Student: How does a nanobody grip a surface of mostly greasy helices, edged by polar groups that need partners once water is displaced? The target is a putative pre-16S rRNA nuclease from Shouchella clausii.

Target sequence: MKTIGLDVGTKTIGVAISDAFGWTAQGLPTIQRSEDDPNRDFEALAQLIKENDVQKVVIGYPKNMNGTVGESATRSETFARTLEQQCNVQTVLWDERLTTAAAQRVLIDADVSRKKRKKAVDKMAAVFILQGYLDRQSHTLT

Starting nanobody: QVQLVESGGGLVQPGRSLRLSCAASGYTILVYPRAWYRQAPGKQRELVASIFFLGTTNYADSVKGRFTISRDNGKNTVYLQMNSLKPEDTAVYYCNVGPGSYWGQGTQVTVSS

Modelled complex:
Amino acid sequence: MKTIGLDVGTKTIGVAISDAFGWTAQGLPTIQRSEDDPNRDFEALAQLIKENDVQKVVIGYPKNMNGTVGESATRSETFARTLEQQCNVQTVLWDERLTTAAAQRVLIDADVSRKKRKKAVDKMAAVFILQGYLDRQSHTLT
Amino acid sequence: QVQLVESGGGLVQPGRSLRLSCAASGYTILVYPRAWYRQAPGKQRELVASIFFLGTTNYADSVKGRFTISRDNGKNTVYLQMNSLKPEDTAVYYCNVGPGSYWGQGTQVTVSS
């Protein structure tokens, strides 16, 4: 049984998937959102969910830096509810800001250029969402 | 593009040790999830060990206590220290790195008397 992580944007959905034991996250190809038919986005996800026997989907919850809920967070909430209804899965909203900030600090300490840091982090949103969730579950099972 | 090169495999007797390395080029892997998989002849590829940059590690039960995954951020490298090797550890070992499904070509480990 695998877990999916999603970074839901207006134009794209970043996708990550776990191994069967929930240890590590891998990125999958980004879904380009359909302007004409939103159901195509959910059909693509439904196929991934079925093929991988997914019971849980972790969705990024992008709060503002001051902790308030903006339009992006509301969009993620709405997406999560629709996904639950259409694909019969459990969803979890997850704030990856701490993982992302920690990643930037590691890259700065390793003297990685700003351009390379942005490239490394931009592709990682779904992976950080999922891996952050998986790590929290591991700590609580000690 | 990310290129991953595994090294350190070989033929060893049971009870001995090997250290596998996976060096990345073209892209920094410091903040990516990293894992070692192995595939024995006629078997499916199985997850052996994983590490995330925040420090969380996981191990398959069959290797726990004998294998240690680690990293060297200065060299853009991930390691697998394999102690007390058994014939059952014979496989091709692959490293795997996020953000995508990047895999090396593998390194052969053979444990035989």
């Amino acid at each position: 049984m695998k877990t999916i992580g999603l970074d839901v944007g207006t134009k794209t959905i970043g996708v990550a998937i776990s191994d069967a034991f929930g240890w590590t996250a891998q990125g999958l190809p980004t879904i380009q959102r359909s302007e004409d038919d939103p159901n195509r986005d959910f059909e693509a996800l439904a196929q991934l969910i079925k093929e991988n026997d997914v019971q849980k989907v972790v969705i990024g919850y992008p709060k503002n830096m001051n902790g308030t809920v903006g339009e992006s967070a509301t969009r993620s909430e709405t997406f999560a509810r629709t996904l639950e209804q259409q694909c019969n899965v459990q969803t979890v909203l997850w704030d990856e800001r701490l993982t992302t900030a920690a990643a930037q600090r590691v890259l700065i300490d390793a003297d990685v250029s700003r351009k390379k840091r942005k490239k490394a982090v931009d592709k990682m949103a779904a992976v950080f969402i999922l891996q952050g969730y998986l790590d929290r579950q591991s700590h609580t099972l000690t | 593009q990310v290129q991953l090169v595994e090294s350190g495999g070989g033929l060893v007797q049971p009870g001995r040790s090997l250290r596998l390395s996976c060096a990345a080029s073209g892209y920094t892997i410091l903040v990516y999830p990293r894992a070692w998989y192995r595939q024995a002849p006629g078997k499916q590829r199985e997850l052996v060990a994983s590490i995330f940059f925040l420090g969380t590690t996981n191990y398959a039960d069959s290797v726990k206590g004998r294998f240690t995954i680690s990293r060297d951020n200065g060299k853009n490298t991930v390691y697998l220290q394999m102690n007390s090797l058994k014939p059952e550890d014979t496989a091709v070992y692959y490293c795997n790195v996020g953000p995508g499904s990047y895999w090396g070509q593998g390194t052969q480990v053979t444990v035989s008397s």

Tutor: It has to match both shape and chemistry. Every structure and binding effect here is a model's prediction, not an experimental finding. Numbering runs sequentially along each chain, without an antibody scheme.

At the start, the binder's CDR1 and CDR2 loops cover helical target residues such as Val106, Met124 and Phe128, while CDR3 hydrogen-bonds to the target's strand at Gln26 and Gly27.

Student: The first candidate gives the binder phenylalanine in place of Tyr27, valine in place of Tyr32 and leucine in place of Ser50. What happens?

Tutor: Predicted affinity falls sharply, and no reliable pose emerges. Tyr27 only grazes the target, but Tyr32 rests on its Met124 and Ser50 on its Thr24. Valine may be too short and leucine too bulky for those places.

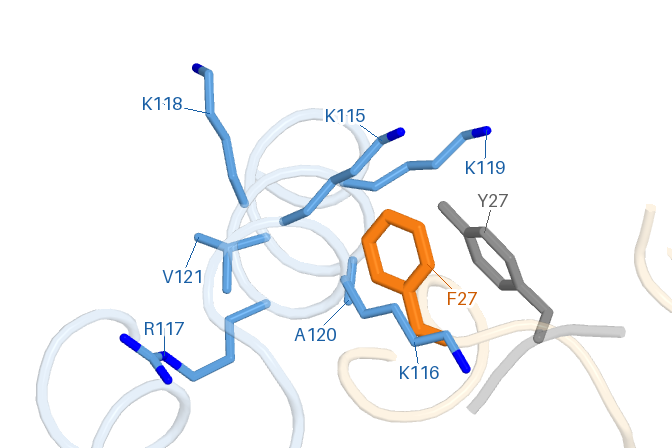
Phenylalanine in place of Tyr27, overlaid on the earlier pose near target Lys119 and Ala120, with the old side chain gray, the new orange and the target blue. Dashes in these pictures mark polar contacts in a single prediction; a bond that most other predictions lack is treated as absent in the text.

Student: What about alanine in place of Tyr27 and tyrosine in place of Phe52?

Tutor: It comes out far behind in the prediction, with no trustworthy placement. Phe52, in CDR2, lies against target Thr99, Phe128 and Gln131, where an added hydroxyl might lack room or a partner. The alanine could also contribute.

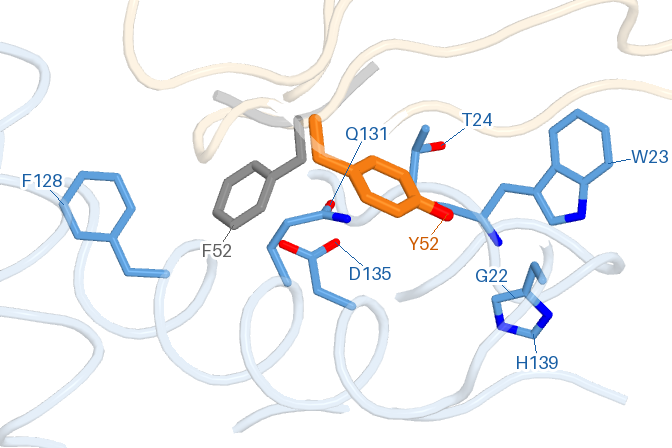
Tyrosine in place of Phe52, with target Phe128, Gln131 and Asp135.

Student: And tyrosine in place of Val31, with asparagine in place of Thr56?

Tutor: The modelled interaction gets much weaker and the pose is uncertain. Val31 nestles among target Ala103, Val106, Leu107 and Phe128, probably too tight a space for a ring. Asparagine may also fail to reproduce Thr56's hydrogen bond to target Asp135.

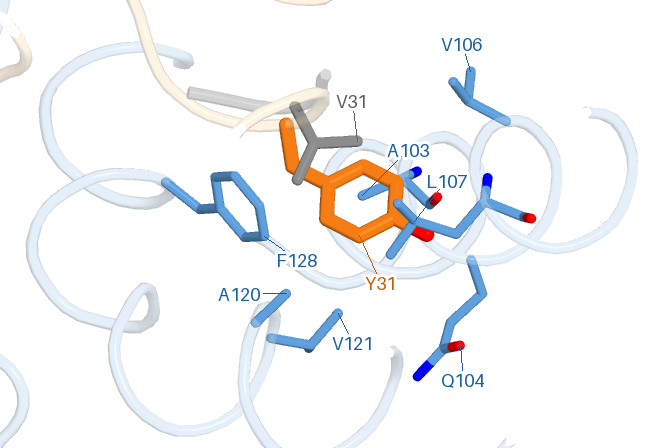
Tyrosine in place of Val31, overlaid on the earlier pose among target Ala103, Val106, Leu107 and Phe128.

Student: Suppose asparagine in place of Thr56 comes with tyrosine in place of Asn58 and lysine in place of Ser101.

Tutor: Predicted affinity falls a long way, without a dependable pose. These swaps alter the binder's contact with target Trp23 and its hydrogen bonds to Asp135 and Gln26, so none can be singled out.

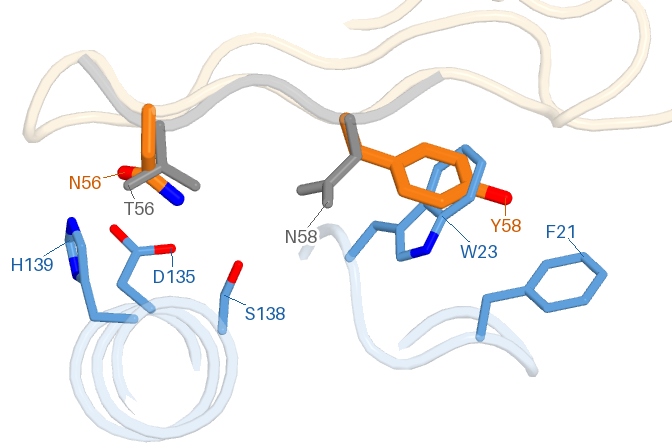
Asparagine in place of Thr56 and tyrosine in place of Asn58, overlaid on the earlier pose near target Trp23 and Asp135.

Student: How about serine in place of Tyr32 and threonine in place of Pro99?

Tutor: That candidate lands far behind in the prediction and finds no convincing pose. Both original residues cover target Met124, and Pro99 bonds backbone to backbone with target Gly27. Small polar replacements may uncover the methionine and loosen CDR3.

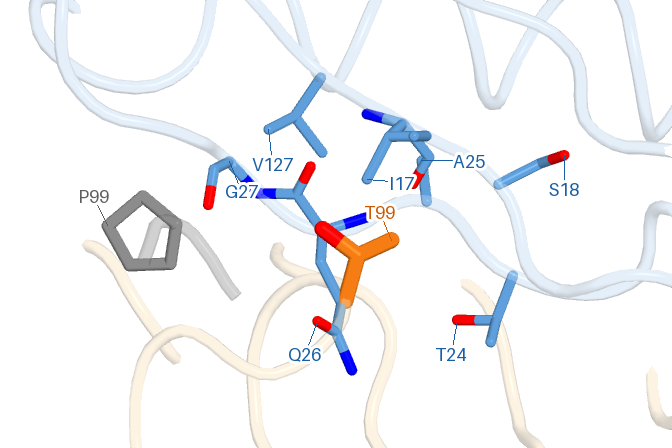
Threonine in place of Pro99, overlaid on the earlier pose near target Gln26, Gly27 and Val127.

Student: Next is leucine in place of Tyr27, glycine in place of Ser50 and isoleucine in place of Leu54.

Tutor: The modelled interaction gets far weaker, with the pose unresolved. Tyr27 and Leu54 hardly reach the target, so their contacts explain little. Glycine removes the side chain beside target Thr24 and could make CDR2 floppier.

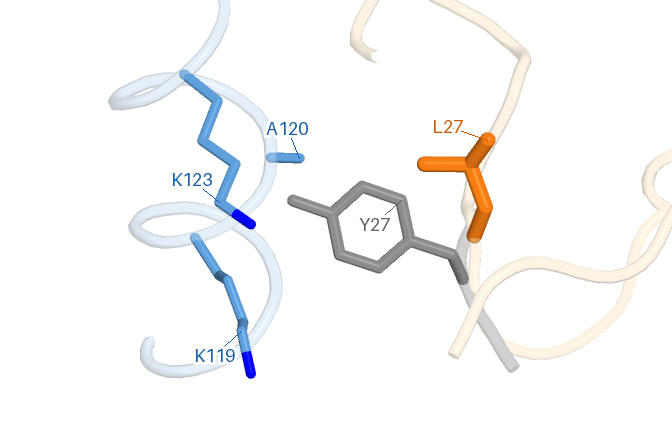
Leucine in place of Tyr27, overlaid on the earlier pose near target Lys119, Ala120 and Lys123.

Student: What of isoleucine in place of Phe52, glutamine in place of Leu54 and asparagine in place of Pro99?

Tutor: Predicted affinity falls. Ile52 meets target Gln131 and Asp135 but leaves Thr99 and Phe128, while Gln54 merely brushes Thr99. Asn99 keeps target Met124 but loses Lys123 and the backbone bond to Gly27. Losing aromatic packing and that bond plausibly costs the most. The starting design remains the current lead.

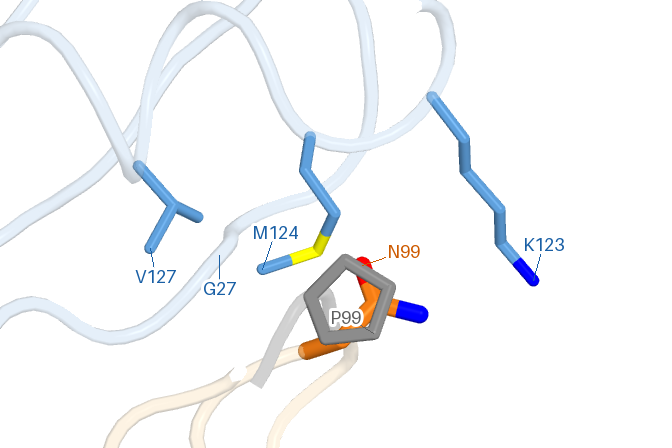
Asparagine in place of Pro99, with target Gly27, Lys123, Met124 and Val127.

Student: And proline in place of Tyr27, serine in place of Tyr59 and asparagine in place of Ser101?

Tutor: This comes out ahead in the prediction and becomes the current lead, with all three swaps carried forward. Pro27 settles against target Val112, whereas tyrosine only skimmed Lys119 and Ala120. Ser59, like the tyrosine before it, scarcely touches target Trp23, and Asn101 gives up the hydrogen bond to Gln26. Nearby, binder Leu30 shifts from target Leu107 to Val106. Proline may add a nonpolar contact while stiffening CDR1, though its share isn't isolated.

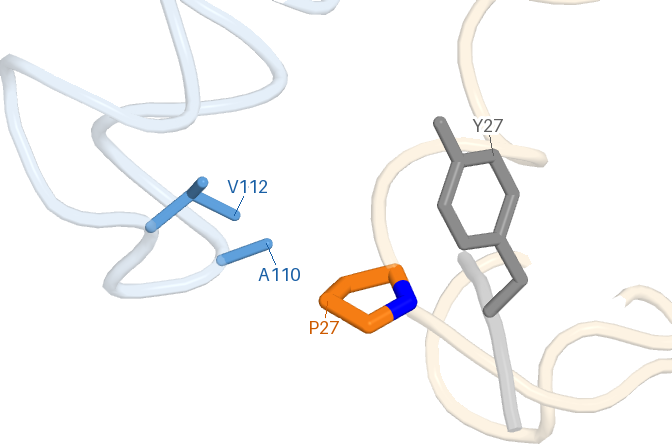
Proline in place of Tyr27, with the old binder overlaid on the new pose beside target Ala110 and Val112.

Student: From there, what about tyrosine in place of Pro27, isoleucine in place of Val31 and glycine in place of Thr56?

Tutor: The modelled interaction gets much weaker. Tyr27 lies on target Ala110 instead of Val112, and Gly56 loses the hydrogen bond to Asp135. Ile31 keeps valine's partners and adds target Ala120, but binder Ser50 leaves Thr24. The extra reach apparently cannot repay those losses.

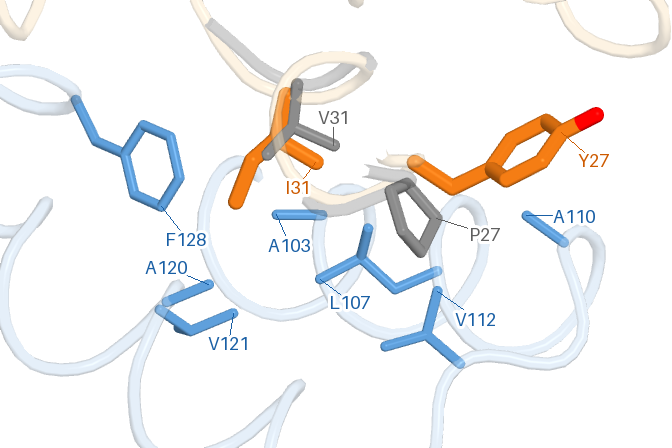
Isoleucine in place of Val31 and tyrosine in place of Pro27, with target Leu107, Ala110, Val112 and Ala120.

Student: Then phenylalanine in place of Pro27, asparagine in place of Pro33 and serine in place of Gly100?

Tutor: Predicted affinity falls steeply. Asn33 hydrogen-bonds to target Gln131 and the backbone of Ala25, but abandons proline's contact with Val127. Phe27 finds no lasting partner, Ser100 barely reaches target Lys123, and binder Thr28 and Ser50 lose their packing. New hydrogen bonds must pay for displacing water, so they may not offset lost nonpolar contact.

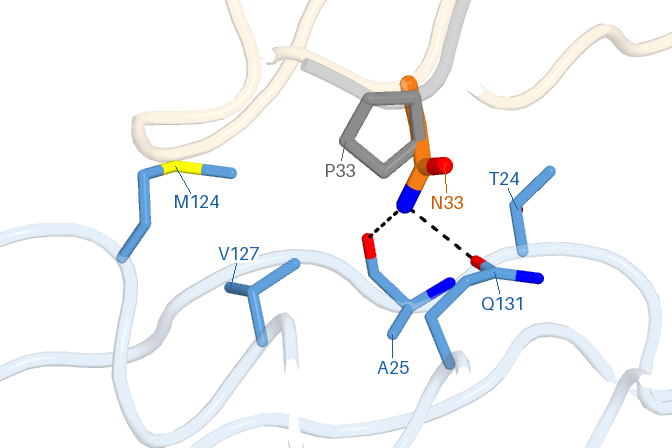
Asparagine in place of Pro33, with target Ala25, Val127 and Gln131.

Student: What comes of tryptophan in place of Thr28, histidine in place of Phe52 and tryptophan in place of Phe53?

Tutor: They finish far behind in the prediction, with no credible pose. Thr28 adjoins target Ala120, and Phe53 spans Thr99, Ala102, Ala103 and Val106. Tryptophans may crowd these close fits, while histidine brings polarity beside target Phe128.

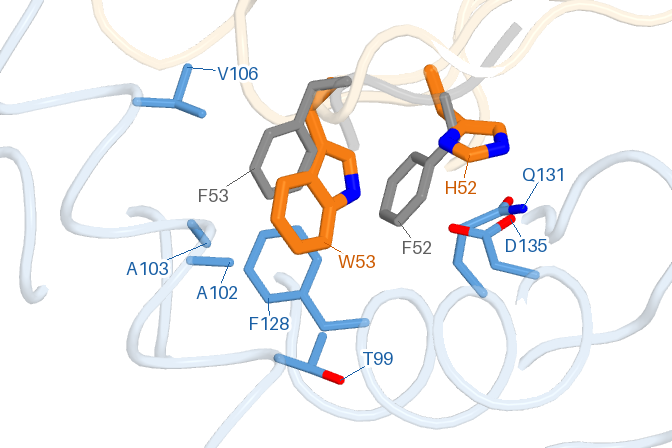
Tryptophan in place of Phe53 and histidine in place of Phe52, with target Thr99, Ala103, Val106 and Phe128.

Student: And methionine in place of Leu30, phenylalanine in place of Tyr32 and glycine in place of Ser50?

Tutor: The modelled interaction gets far weaker, and its geometry is doubtful. The first two swaps preserve greasy side chains for target Val106 and Met124, so contacts offer little explanation. Every candidate altering Ser50 has lost predicted affinity, though always alongside other swaps.

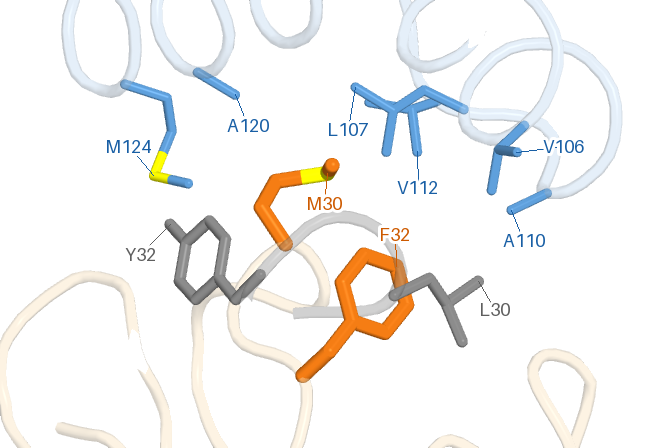
Methionine in place of Leu30 and phenylalanine in place of Tyr32, overlaid on the earlier pose near target Val106 and Met124.

Student: How does tyrosine in place of Leu54 fare with aspartate in place of Gly98?

Tutor: Predicted affinity falls heavily, and no pose is secure. Leu54 now touches target Thr99, where a rigid ring may fit poorly. Gly98 skirts the target strand from Ala25 to Gly27, so aspartate could force a charge into a narrow gap.

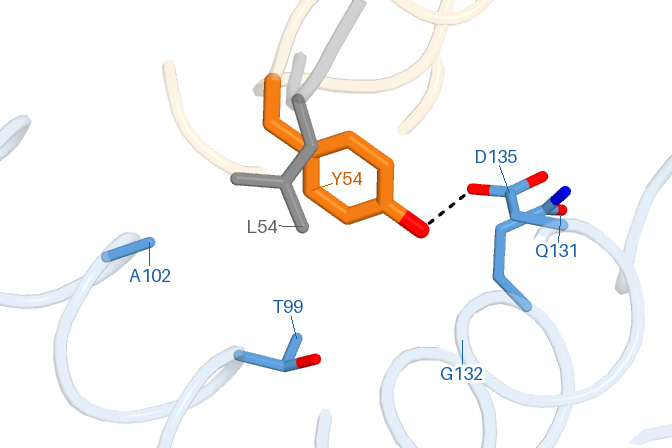
Tyrosine in place of Leu54, with target Thr99, Ala102 and Gln131.

Student: What about methionine in place of Leu54 and histidine in place of Asn101?

Tutor: The modelled interaction gets stronger, and both swaps join the current lead. Met54 keeps target Thr99 and adds Ala102, perhaps because its flexible chain can follow the helix surface. His101 hydrogen-bonds to the backbone of target Gly27, whereas asparagine only grazed Gln26. Either or both could be responsible.

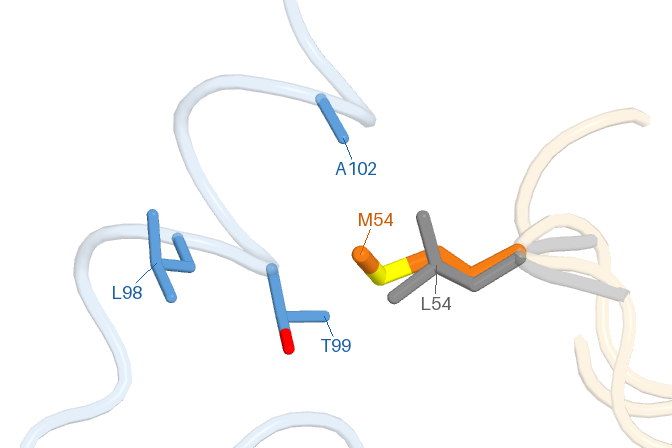
Methionine in place of Leu54, with target Leu98, Thr99 and Ala102.

Student: And isoleucine in place of Val31, leucine in place of Met54 and tyrosine in place of Asn58?

Tutor: It comes out far behind in the prediction. Ile31 adds target Ala120, Val121 and Met124, and Tyr58 reaches beyond Trp23 to Asp19 and Phe21. However, Leu54 loses target Thr99, the binder's framework Leu47 leaves Asp19 and Trp23, and Ser50 leaves Thr24. The larger side chains may displace their neighbours.

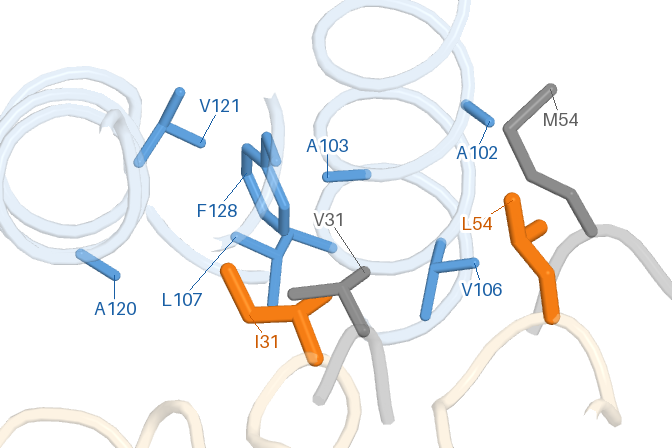
Isoleucine in place of Val31 and leucine in place of Met54, with target Ala102, Val106, Ala120 and Val121.

Student: Which design is best overall?

Tutor: The one carrying Pro27, Met54, Ser59 and His101. Its predicted affinity is far above the start's, and its modelled interface is moderately confident.

Final nanobody: QVQLVESGGGLVQPGRSLRLSCAASGPTILVYPRAWYRQAPGKQRELVASIFFMGTTNSADSVKGRFTISRDNGKNTVYLQMNSLKPEDTAVYYCNVGPGHYWGQGTQVTVSS

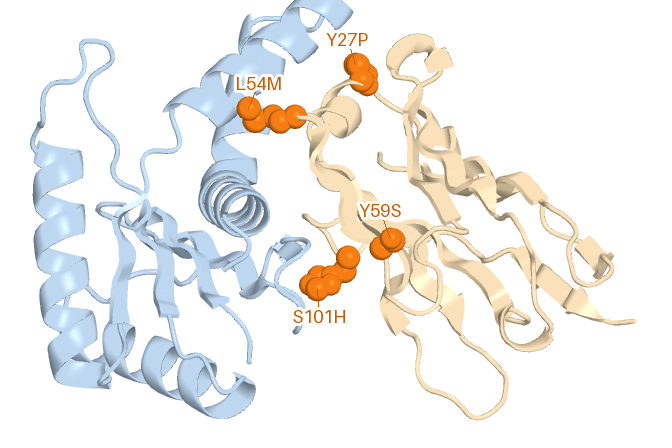
The whole final complex, with the target pale blue, the binder pale orange and side chains that differ from the start as orange spheres.

Student: So what does this target want from a binder?

Tutor: The predictions favor closely fitted nonpolar side chains on its helices. That means binder Val31 among target Ala103, Val106, Leu107 and Phe128, with aromatic Phe52 and Phe53 alongside, Tyr32 and Pro99 over target Met124, and Pro33 on Val127. At the rim, they favor compact Pro27 against target Val112 and flexible Met54 along Thr99 and Ala102.

Polar groups belong where they have partners: binder Thr56 with target Asp135, Asn96 with Gln26, and His101 and the Gly98 backbone with Gly27. Binder Leu47 and Ser50 should stay seated on the target's Trp23 and Thr24 loop.

The predictions discourage extra bulk at binder position 31 and replacing Ser50, Phe52, Thr56 or the prolines, although each warning rests on combined swaps. Avoid gaining contacts at one position by unseating those around it.